A nanobody against a divalent cation tolerance protein

A histidine, able both to hydrogen bond and to pack against neighboring side chains, projects from a helix of the divalent cation tolerance protein from Alphaproteobacteria. This protein is the target, and the binder is a 112-residue nanobody. Every structure and every verdict on binding here comes from computation, with no experimental measurement behind it.

Target sequence: MTHAFADGELVTVYVTAESEDVATHIATSLVRDGLIACANVNTGTRSVYKWDGLLQLDNEVTVFMKTSRAKMPAVIERIEKMHSYETPCITVSPIIGGSQPYLEWVAKSVEGDPVPLDDGSDPMSELD

Starting nanobody: EVQLVESGGGLVQAGGSLRLSCVASGITISDSDLAWYRQPPGNERDWVATIILSLTLYADSVKGRFTVSRDNAKNTLYLQMNSLEPEDTATYYCWDITRDIWGQGTLVTVSS

Folding the sequences together gives this model.
């Protein structure tokens, strides 16, 4: 019996952005800080929706990210800070299965804590 | 204490150039994910440019006109702004993304 991840222990995060550069700006920061394992940035998305009762058609970029459920709140918060949209599209879906070595790689890639905030504390402050 | 301090803003005529500086203290800039954002008068803060490791990224509206760079010896992030347009008028901020620390901003006014 191999170790299996529980449903939703790992997640896919879906985000839309106005351009490839904005999507890449967000994805690169999240990968660098260990908040997601990877991102797939796809151009050429036509978005169709209603807003204030009017049909809207936009060209957007879609981003699929893989991470853990444990990291989900931090990922959402970071995306919201980096996105200028008042209501960015961010949805999270549980991963219910996949290639075991790949799922283990995802989990390992996002182990550990996010980089701590440094709000001006002197690292040489009194510790004795 | 970690601080980011922007400078180099001012009044410039359309077609002109400015170089903004963001001097960091309390962190080593080479280890940081840094961005420039701007807030036009009466509007929301917009992303301008990002530098992460050797990767540089730009908003479509500034691509080809602006260049982000850093000087690790001076612990300073730069934004070179060329071919300025009145629509570039804004307060420009540098942001340490991971640490969520913003500078105080420097005002750029581009007159026609």
């Amino acid at each position: 019996m191999t170790h299996a991840f529980a449903d939703g222990e790992l997640v896919t995060v879906y985000v839309t952005a106005e351009s490839e550069d904005v999507a890449t700006h967000i994805a690169t920061s999240l990968v660098r800080d260990g908040l997601i394992a990877c991102a797939n940035v796809n151009t050429g998305t036509r978005s169709v929706y209603k807003w204030d009762g009017l049909l809207q058609l936009d060209n957007e970029v879609t981003v699929f990210m893989k991470t853990s459920r444990a990291k989900m709140p931090a990922v959402i918060e970071r995306i919201e800070k980096m996105h200028s949209y008042e209501t960015p599209c961010i949805t999270v879906s549980p991963i219910i299965g996949g290639s075991q070595p790949y799922l283990e790689w995802v989990a390992k890639s996002v182990e550990g804590d996010p980089v701590p905030l440094d709000d001006g504390s002197d690292p040489m402050s009194e510790l004795d | 204490e970690v601080q980011l301090v922007e400078s180099g803003g001012g009044l410039v005529q359309a077609g002109g150039s400015l170089r903004l500086s963001c001097v960091a203290s309390g962190i080593t800039i080479s280890d940081s994910d840094l961005a420039w954002y701007r807030q036009p008068p009466g509007n929301e803060r917009d992303w301008v440019a990002t530098i992460i490791l050797s990767l540089t990224l730009y908003a479509d509206s500034v691509k080809g006109r602006f260049t982000v760079s850093r000087d690790n010896a001076k612990n300073t992030l730069y934004l070179q702004m060329n071919s300025l347009e009145p629509e570039d008028t804004a307060t420009y901020y540098c942001w340490d993304i991971t640490r969520d620390i913003w500078g105080q901003g420097t005002l750029v006014t581009v007159s026609s």

Numbering runs sequentially along each chain, without an antibody scheme. In the starting model, the target's His25 is surrounded by nanobody residues Tyr37, Trp47, Thr50 and Leu57. The binding loops CDR1 and CDR2 reach the target's Arg32, while CDR3 meets the helix carrying Arg78, Lys81 and Met82. Each round makes substitutions in the parent sequence, the best nanobody so far, and is compared with it.

1. What follows from changing aspartate 31 to tyrosine in CDR1 and tyrosine 58 to methionine in CDR2? The pair is predicted to weaken binding greatly. In the parent, Asp31 hydrogen bonds to the target's Arg32 through the backbone, and Tyr58 only grazes the target's Asp21. The variant cannot be placed reliably on the target. A backbone bond need not depend on the side chain, so these contacts do not explain the loss, and either substitution could be responsible.

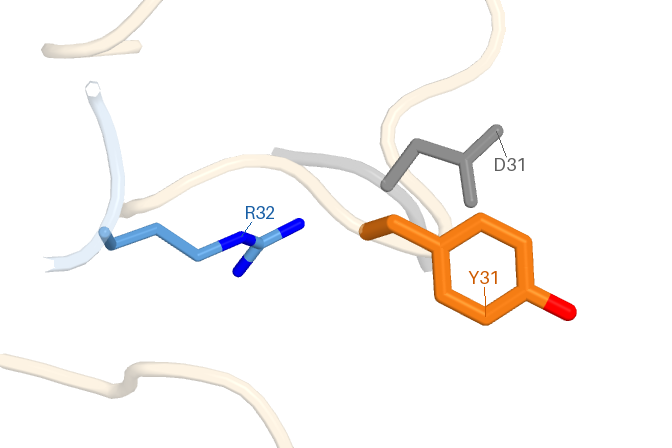
Aspartate 31 to tyrosine near target Arg32, overlaid on the earlier pose, with the old side chain gray, the new one orange and the target blue. These views use one predicted model apiece and draw its polar contacts as dashes; the text goes by what most predictions agree on, which may be fewer bonds.

2. How does aspartate 100 to proline, in CDR3, fare? It is disfavored by the calculation. Asp100 packs against the target's Lys81 and forms a salt bridge with it, whereas the proline variant has no dependable pose. Proline removes the charge and restricts the backbone, and either effect might unsettle the loop.

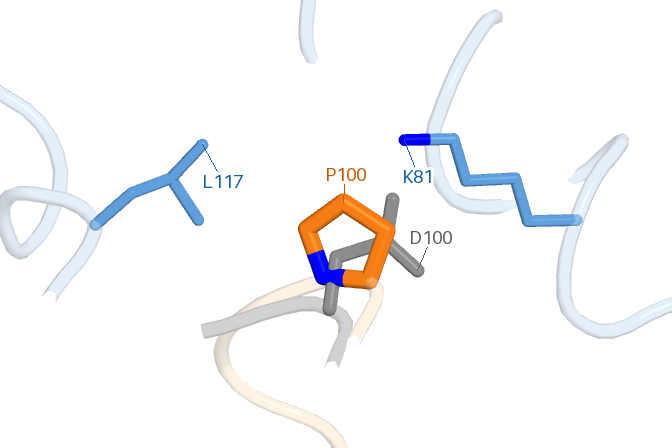
Aspartate 100 to proline, overlaid on the earlier pose, with target Lys81 and Leu117.

3. What is the effect of leucine 55 to phenylalanine in CDR2 together with threonine 98 to phenylalanine in CDR3? Affinity is expected to fall sharply. Leu55 rests against the target's Thr28, and Thr98 touches and hydrogen bonds to the target's Asp33. With both rings present, the binding arrangement becomes uncertain. Phenylalanine cannot supply threonine's hydroxyl and may crowd either site, but the two effects are not separated.

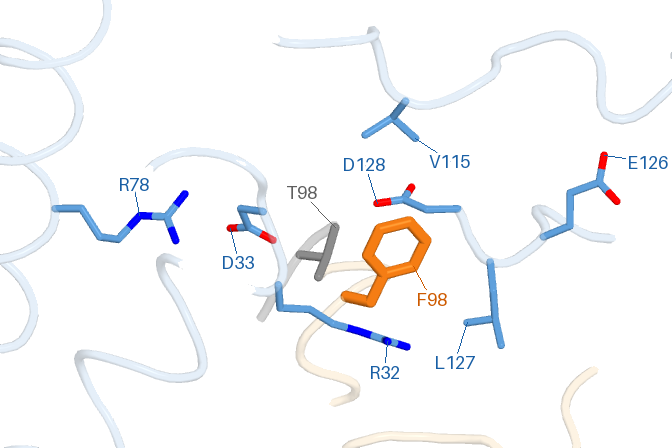
Threonine 98 to phenylalanine, with target residues including Arg32, Asp33 and Arg78.

4. What about tyrosine 58 to arginine, combined with arginine 99 to serine in CDR3? This is predicted to impair binding. Tyr58 lies at the fringe of the target's Asp21, Arg99 has no lasting contact, and no trustworthy pose emerges after the change. So little direct contact is at stake that the interface offers no clear explanation.

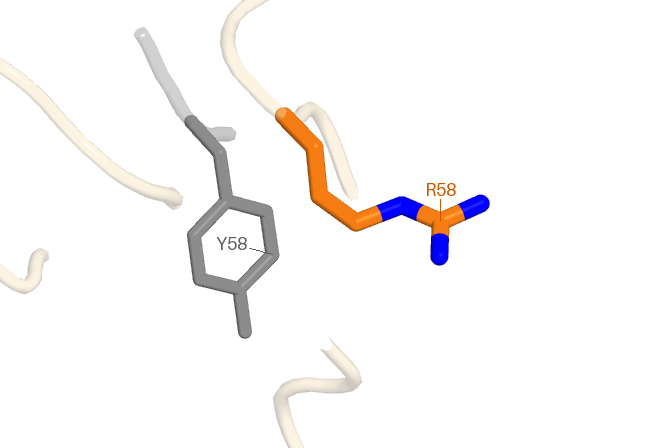
Tyrosine 58 to arginine, with no target residue near enough to be drawn.

5. How does CDR2 respond to leucine 53 to lysine and leucine 57 to glutamate? The calculation strongly disfavors the pair. Leu53 lies against the target's Arg32, and Leu57 covers its Thr24 and His25. The variant finds no convincing placement. Both substitutions trade nonpolar packing for charge, and repulsion may add to the cost, since lysine would sit near the target's Arg32 and glutamate near its Asp21.

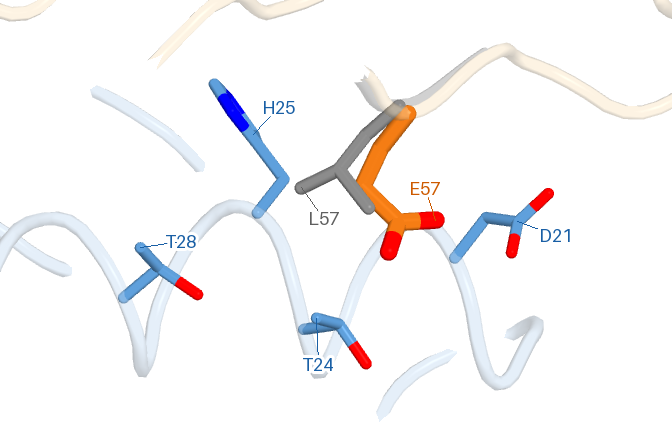
Leucine 57 to glutamate, overlaid on the earlier pose, with target Asp21, Thr24, His25 and Thr28.

6. What happens when CDR3 takes tryptophan 95 to leucine and aspartate 100 to glycine? Predicted binding is about unchanged, and the parent sequence is kept. Trp95 packs against the target's Lys81 and Met82, and Asp100 pairs with Lys81, but neither smaller replacement holds a steady contact. The nanobody adopts a different pose, which may compensate. The result therefore does not show that these side chains are dispensable in the original pose.

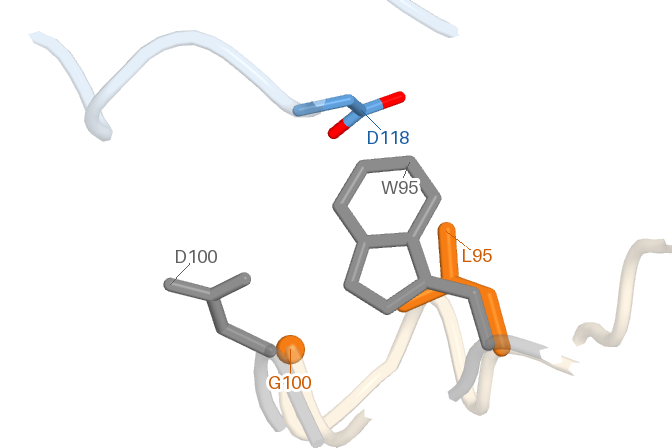
Tryptophan 95 to leucine and aspartate 100 to glycine near target Asp118, with the old binder overlaid on the new pose.

7. What comes of threonine 98 to leucine with aspartate 100 to leucine? Together they are expected to reduce affinity substantially. Leucine can reproduce neither the hydrogen bond from Thr98 to the target's Asp33 nor the salt bridge from Asp100 to its Lys81, and the modelled complex becomes unreliable. Nonpolar groups plausibly suit these charged partners poorly, though the share of each substitution is unknown.

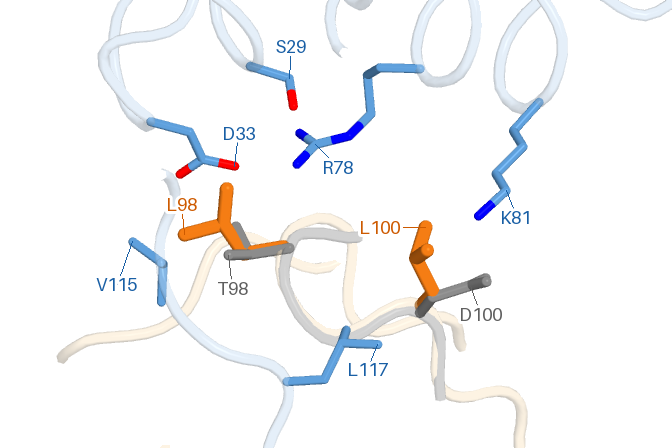
Threonine 98 to leucine and aspartate 100 to leucine, overlaid on the earlier pose, with target residues including Asp33 and Lys81.

8. How do isoleucine 97 to phenylalanine and arginine 99 to alanine, both in CDR3, compare with the parent? They are predicted to weaken binding. Ile97 nestles against the target's Arg78 and Met82, while Arg99 has no regular partner. The variant lacks a well-defined pose. Position 97 is the likelier cause because it touches the target, but the pair alone cannot establish that.

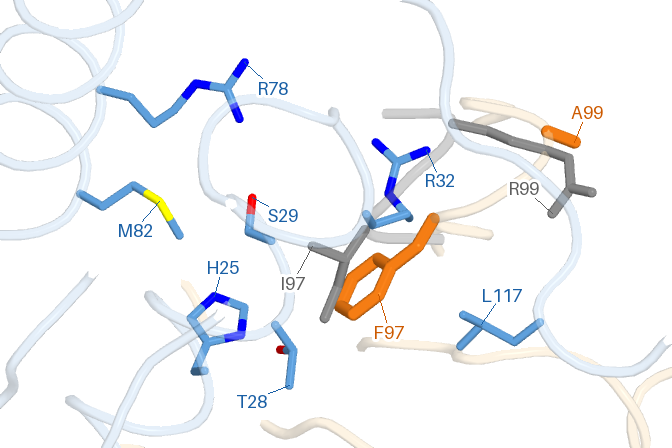
Isoleucine 97 to phenylalanine and arginine 99 to alanine, with target residues including Arg78 and Met82.

9. And isoleucine 97 to phenylalanine by itself? It too is disfavored by the calculation. The packing against the target's Arg78 and Met82 again gives way to an uncertain pose, so this substitution is sufficient for a loss. The space may be too tight, or the wrong shape, for an aromatic ring.

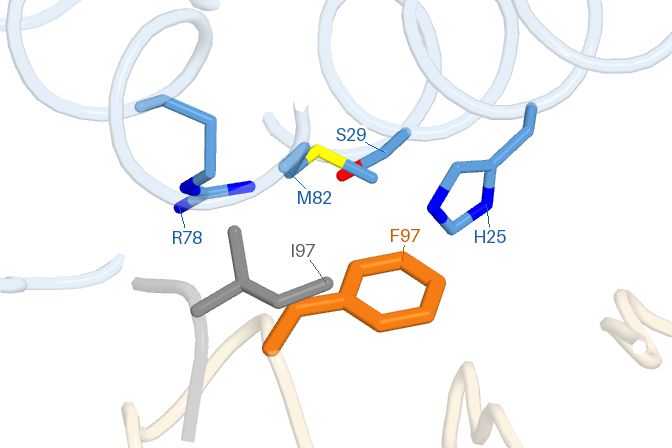
Isoleucine 97 to phenylalanine, with target His25, Ser29, Arg78 and Met82.

10. What does serine 32 to tyrosine do in CDR1? It is predicted to improve binding greatly, and this variant becomes the parent sequence. Ser32 has no steady contact, whereas Tyr32 lightly touches the target's Arg32. The pose also shifts: Leu57 gains packing against the target's Asp21, and Tyr58 forms a backbone hydrogen bond to it. The nanobody's Asp60 moves away from that like charge, while Leu53 leaves Arg32. Aromatic rings suit arginine, but such a light touch suggests that much of the gain comes from the repositioning.

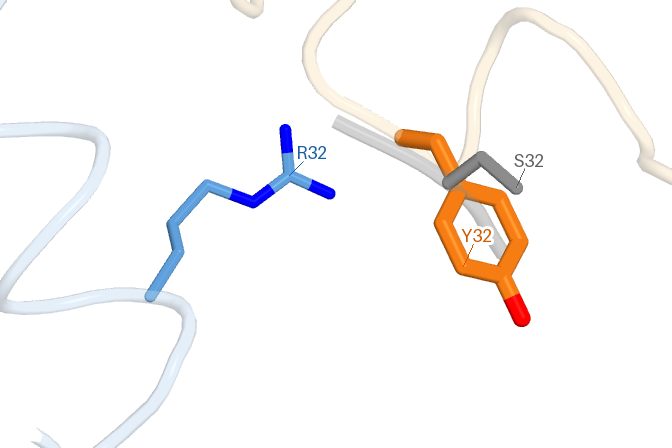
Serine 32 to tyrosine, with target Arg32.

11. With Tyr32 in place, what does serine 30 to aspartate bring to CDR1? Expected affinity stays much the same, and the substitution is not retained. Ser30 brushes the target's Arg32, but Asp30 makes no persistent contact in the shifted pose. An acid placed near an arginine does not necessarily form a salt bridge.

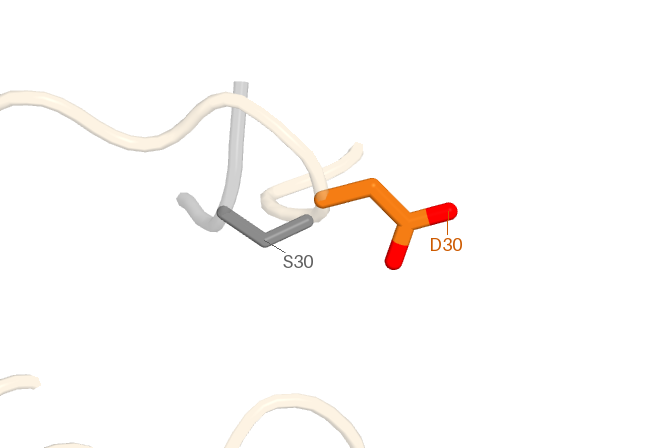
Serine 30 to aspartate, with the old binder overlaid on the new pose and no target residue close enough to be drawn.

12. What is the outcome of tryptophan 95 to glutamine? It is predicted to impair binding severely. The broad ring packs against the target's Lys81 and Met82, whereas glutamine merely skims its Asp118. As the pose shifts, Tyr37 loses its hydrogen bonds to the target's His25 and the Met82 backbone, and Asp31 loses its bond to Arg32. New contacts, from Asp60 to the target's Ser19 and from Ile97 to its Arg32, evidently do not compensate. Tryptophan seems to support this particular pose, although round 6 suggests that another pose can manage without it.

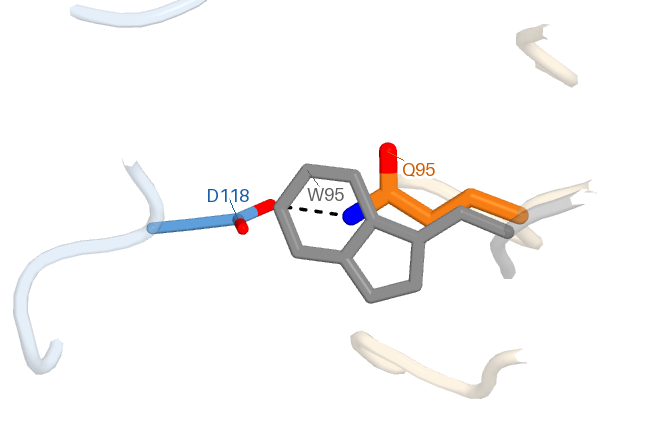
Tryptophan 95 to glutamine near target Asp118, with the old binder overlaid on the new pose.

13. How does tyrosine 58 to lysine turn out? The substitution is expected to reduce affinity. Both residues make the same backbone hydrogen bond to the target's Asp21, and lysine gains no salt bridge. The contacts leave the loss unexplained, though the tyrosine ring may help support the nanobody's own structure.

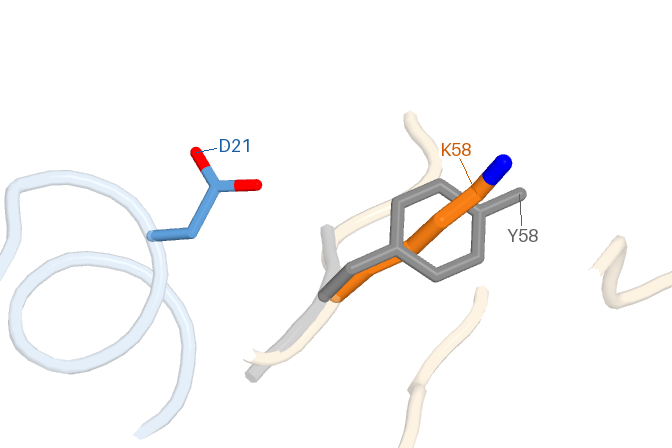
Tyrosine 58 to lysine, with target Asp21.

14. What results from isoleucine 97 to leucine? The calculation disfavors it. Leucine keeps the packing against the target's Met82 but loses that against Arg78. Because the two side chains are isomers, shape is the probable cause: isoleucine branches at the beta carbon, next to the backbone, while leucine branches farther out.

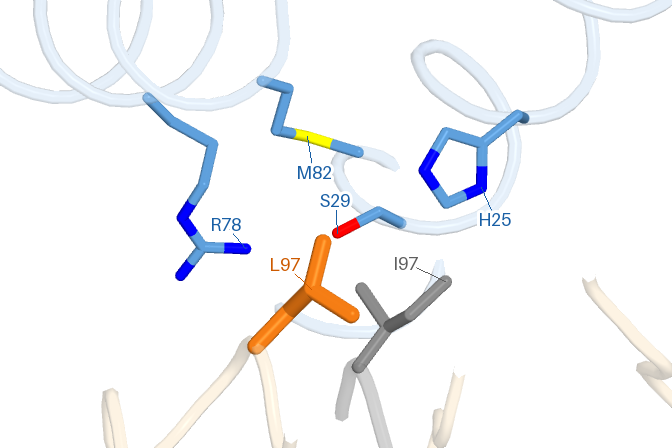
Isoleucine 97 to leucine, with target His25, Ser29, Arg78 and Met82.

15. What about aspartate 33 to threonine in CDR1, along with isoleucine 97 to valine? Predicted binding hardly moves, so the parent sequence stands. The nanobody's Asp33 packs against the target's Arg32 and forms a salt bridge with it, while Thr33 makes only glancing contact with Ser29 and Arg32. Valine, also beta-branched, preserves the packing against the target's Arg78 and Met82. The salt bridge appears expendable, although opposing effects of the two substitutions could be cancelling.

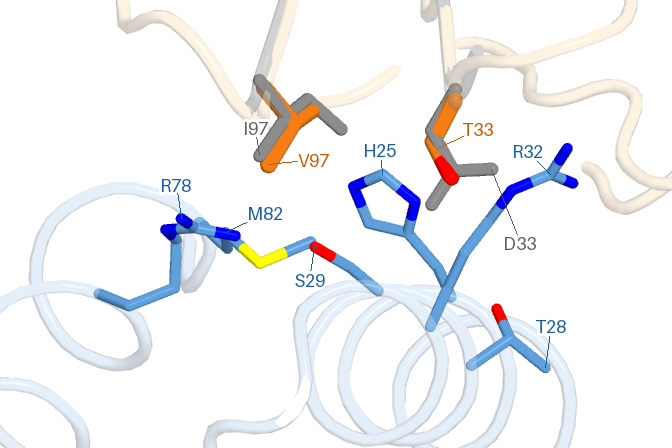
Aspartate 33 to threonine and isoleucine 97 to valine, with target residues including Ser29, Arg32, Arg78 and Met82.

16. How does aspartate 33 to glutamine perform? It is predicted to strengthen binding and joins Tyr32 in the parent sequence. The pose shifts, and Gln33 packs against the target's Ser29 in place of pairing with Arg32. A longer, neutral side chain may fit this polar stretch of helix better. It also removes a negative charge that, in the starting model, lies close to the target's own Asp33.

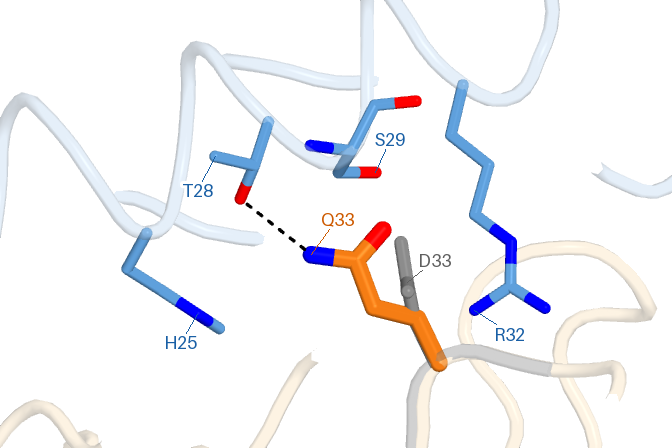
Aspartate 33 to glutamine, with the old binder overlaid on the new pose and target His25, Thr28, Ser29 and Arg32.

17. What follows from leucine 55 to methionine and leucine 57 to asparagine in CDR2? A large drop in affinity is expected. Leu55 now only grazes the target's Thr24, but Leu57 spreads across its Asp21, Thr24 and His25. No credible pose remains for the variant. Losing the nonpolar cover at position 57 is the more plausible cause, though methionine may contribute.

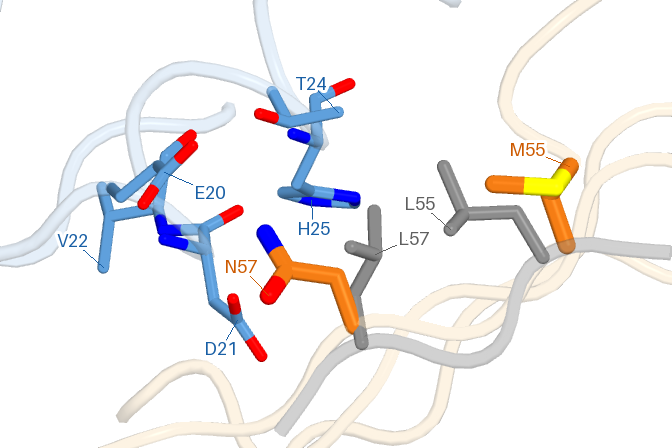
Leucine 55 to methionine and leucine 57 to asparagine, overlaid on the earlier pose, with target residues including Asp21, Thr24 and His25.

18. What does leucine 57 to arginine do alone? It is strongly disfavored by the calculation. Leucine's packing against the target's Asp21, Thr24 and His25 is replaced by a complex that cannot be modelled with confidence, despite the opposite charge that Asp21 offers. Together with the glutamate and asparagine variants, this suggests that the patch prefers a compact, nonpolar partner.

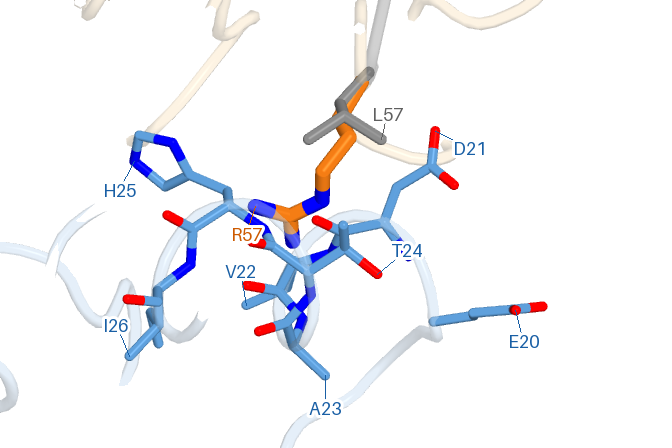
Leucine 57 to arginine, overlaid on the earlier pose, with target residues including Asp21, Thr24 and His25.

19. What is the effect of isoleucine 97 to threonine with arginine 99 to asparagine? The pair is expected to enhance affinity, and both substitutions are kept. Where Ile97 packs against the target's Arg78 and Met82, Thr97 hydrogen bonds to Ser29 and makes a backbone hydrogen bond with Arg78. Position 99 has no steady contact before or after. In the shifted pose, Gln33 gains hydrogen bonds to the side chain and backbone of the target's His25 and packs against its Thr28. Threonine's beta branch and hydroxyl offer a reasonable explanation, but an indirect contribution from Asn99 cannot be excluded.

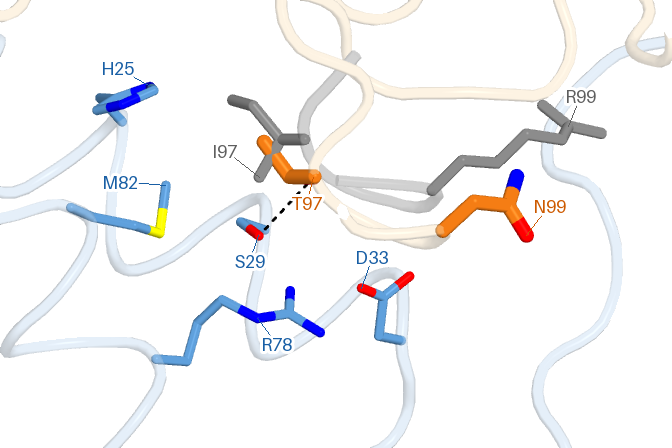
Isoleucine 97 to threonine and arginine 99 to asparagine, with target His25, Ser29, Asp33, Arg78 and Met82.

The best design overall carries Tyr32, Gln33, Thr97 and Asn99. It is predicted to bind far more strongly than the starting nanobody, and its interface is modelled with confidence.

Final nanobody: EVQLVESGGGLVQAGGSLRLSCVASGITISDYQLAWYRQPPGNERDWVATIILSLTLYADSVKGRFTVSRDNAKNTLYLQMNSLEPEDTATYYCWDTTNDIWGQGTLVTVSS

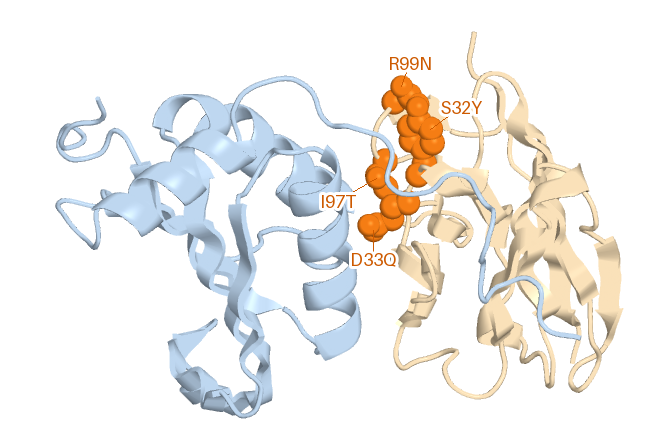
The final complex, with the target pale blue, the binder pale orange and the side chains that differ from the start as orange spheres.

Against this target, the predictions favor nonpolar packing around neutral hydrogen bonds. The target's His25 takes hydrogen bonds from nanobody Gln33, Tyr37 and Thr50, while Trp47 and Leu57 cover it and the nearby Asp21. The target's Thr28 and Ser29 suit the neutral amide of Gln33, and its Arg32 accommodates the aromatic Tyr32. Between the target's Ser29 and Arg78, nanobody position 97 appears to want a compact, beta-branched residue. The target's Lys81 and Met82 suit the broad ring of Trp95.

At the edges, the favored design keeps Thr98 bonded to the target's Asp33, Asp100 paired with its Lys81 and Lys63 paired with its Asp21, while Ile52 and Leu53 pack against its Leu117. Several of these supports, including Tyr37, Trp47, Thr50 and Lys63, are never varied, so their importance is inferred from contacts alone.

The predictions argue against charged or polar residues at nanobody position 57, phenylalanine or leucine at 97, glutamine at 95, proline at 100 and replacing Tyr58. Bulky nonpolar residues at 98 are also suspect, though they appear only in paired substitutions. Throughout, the calculation seems to favor a close fit along the target's helices over simply placing an opposite charge near a charged residue.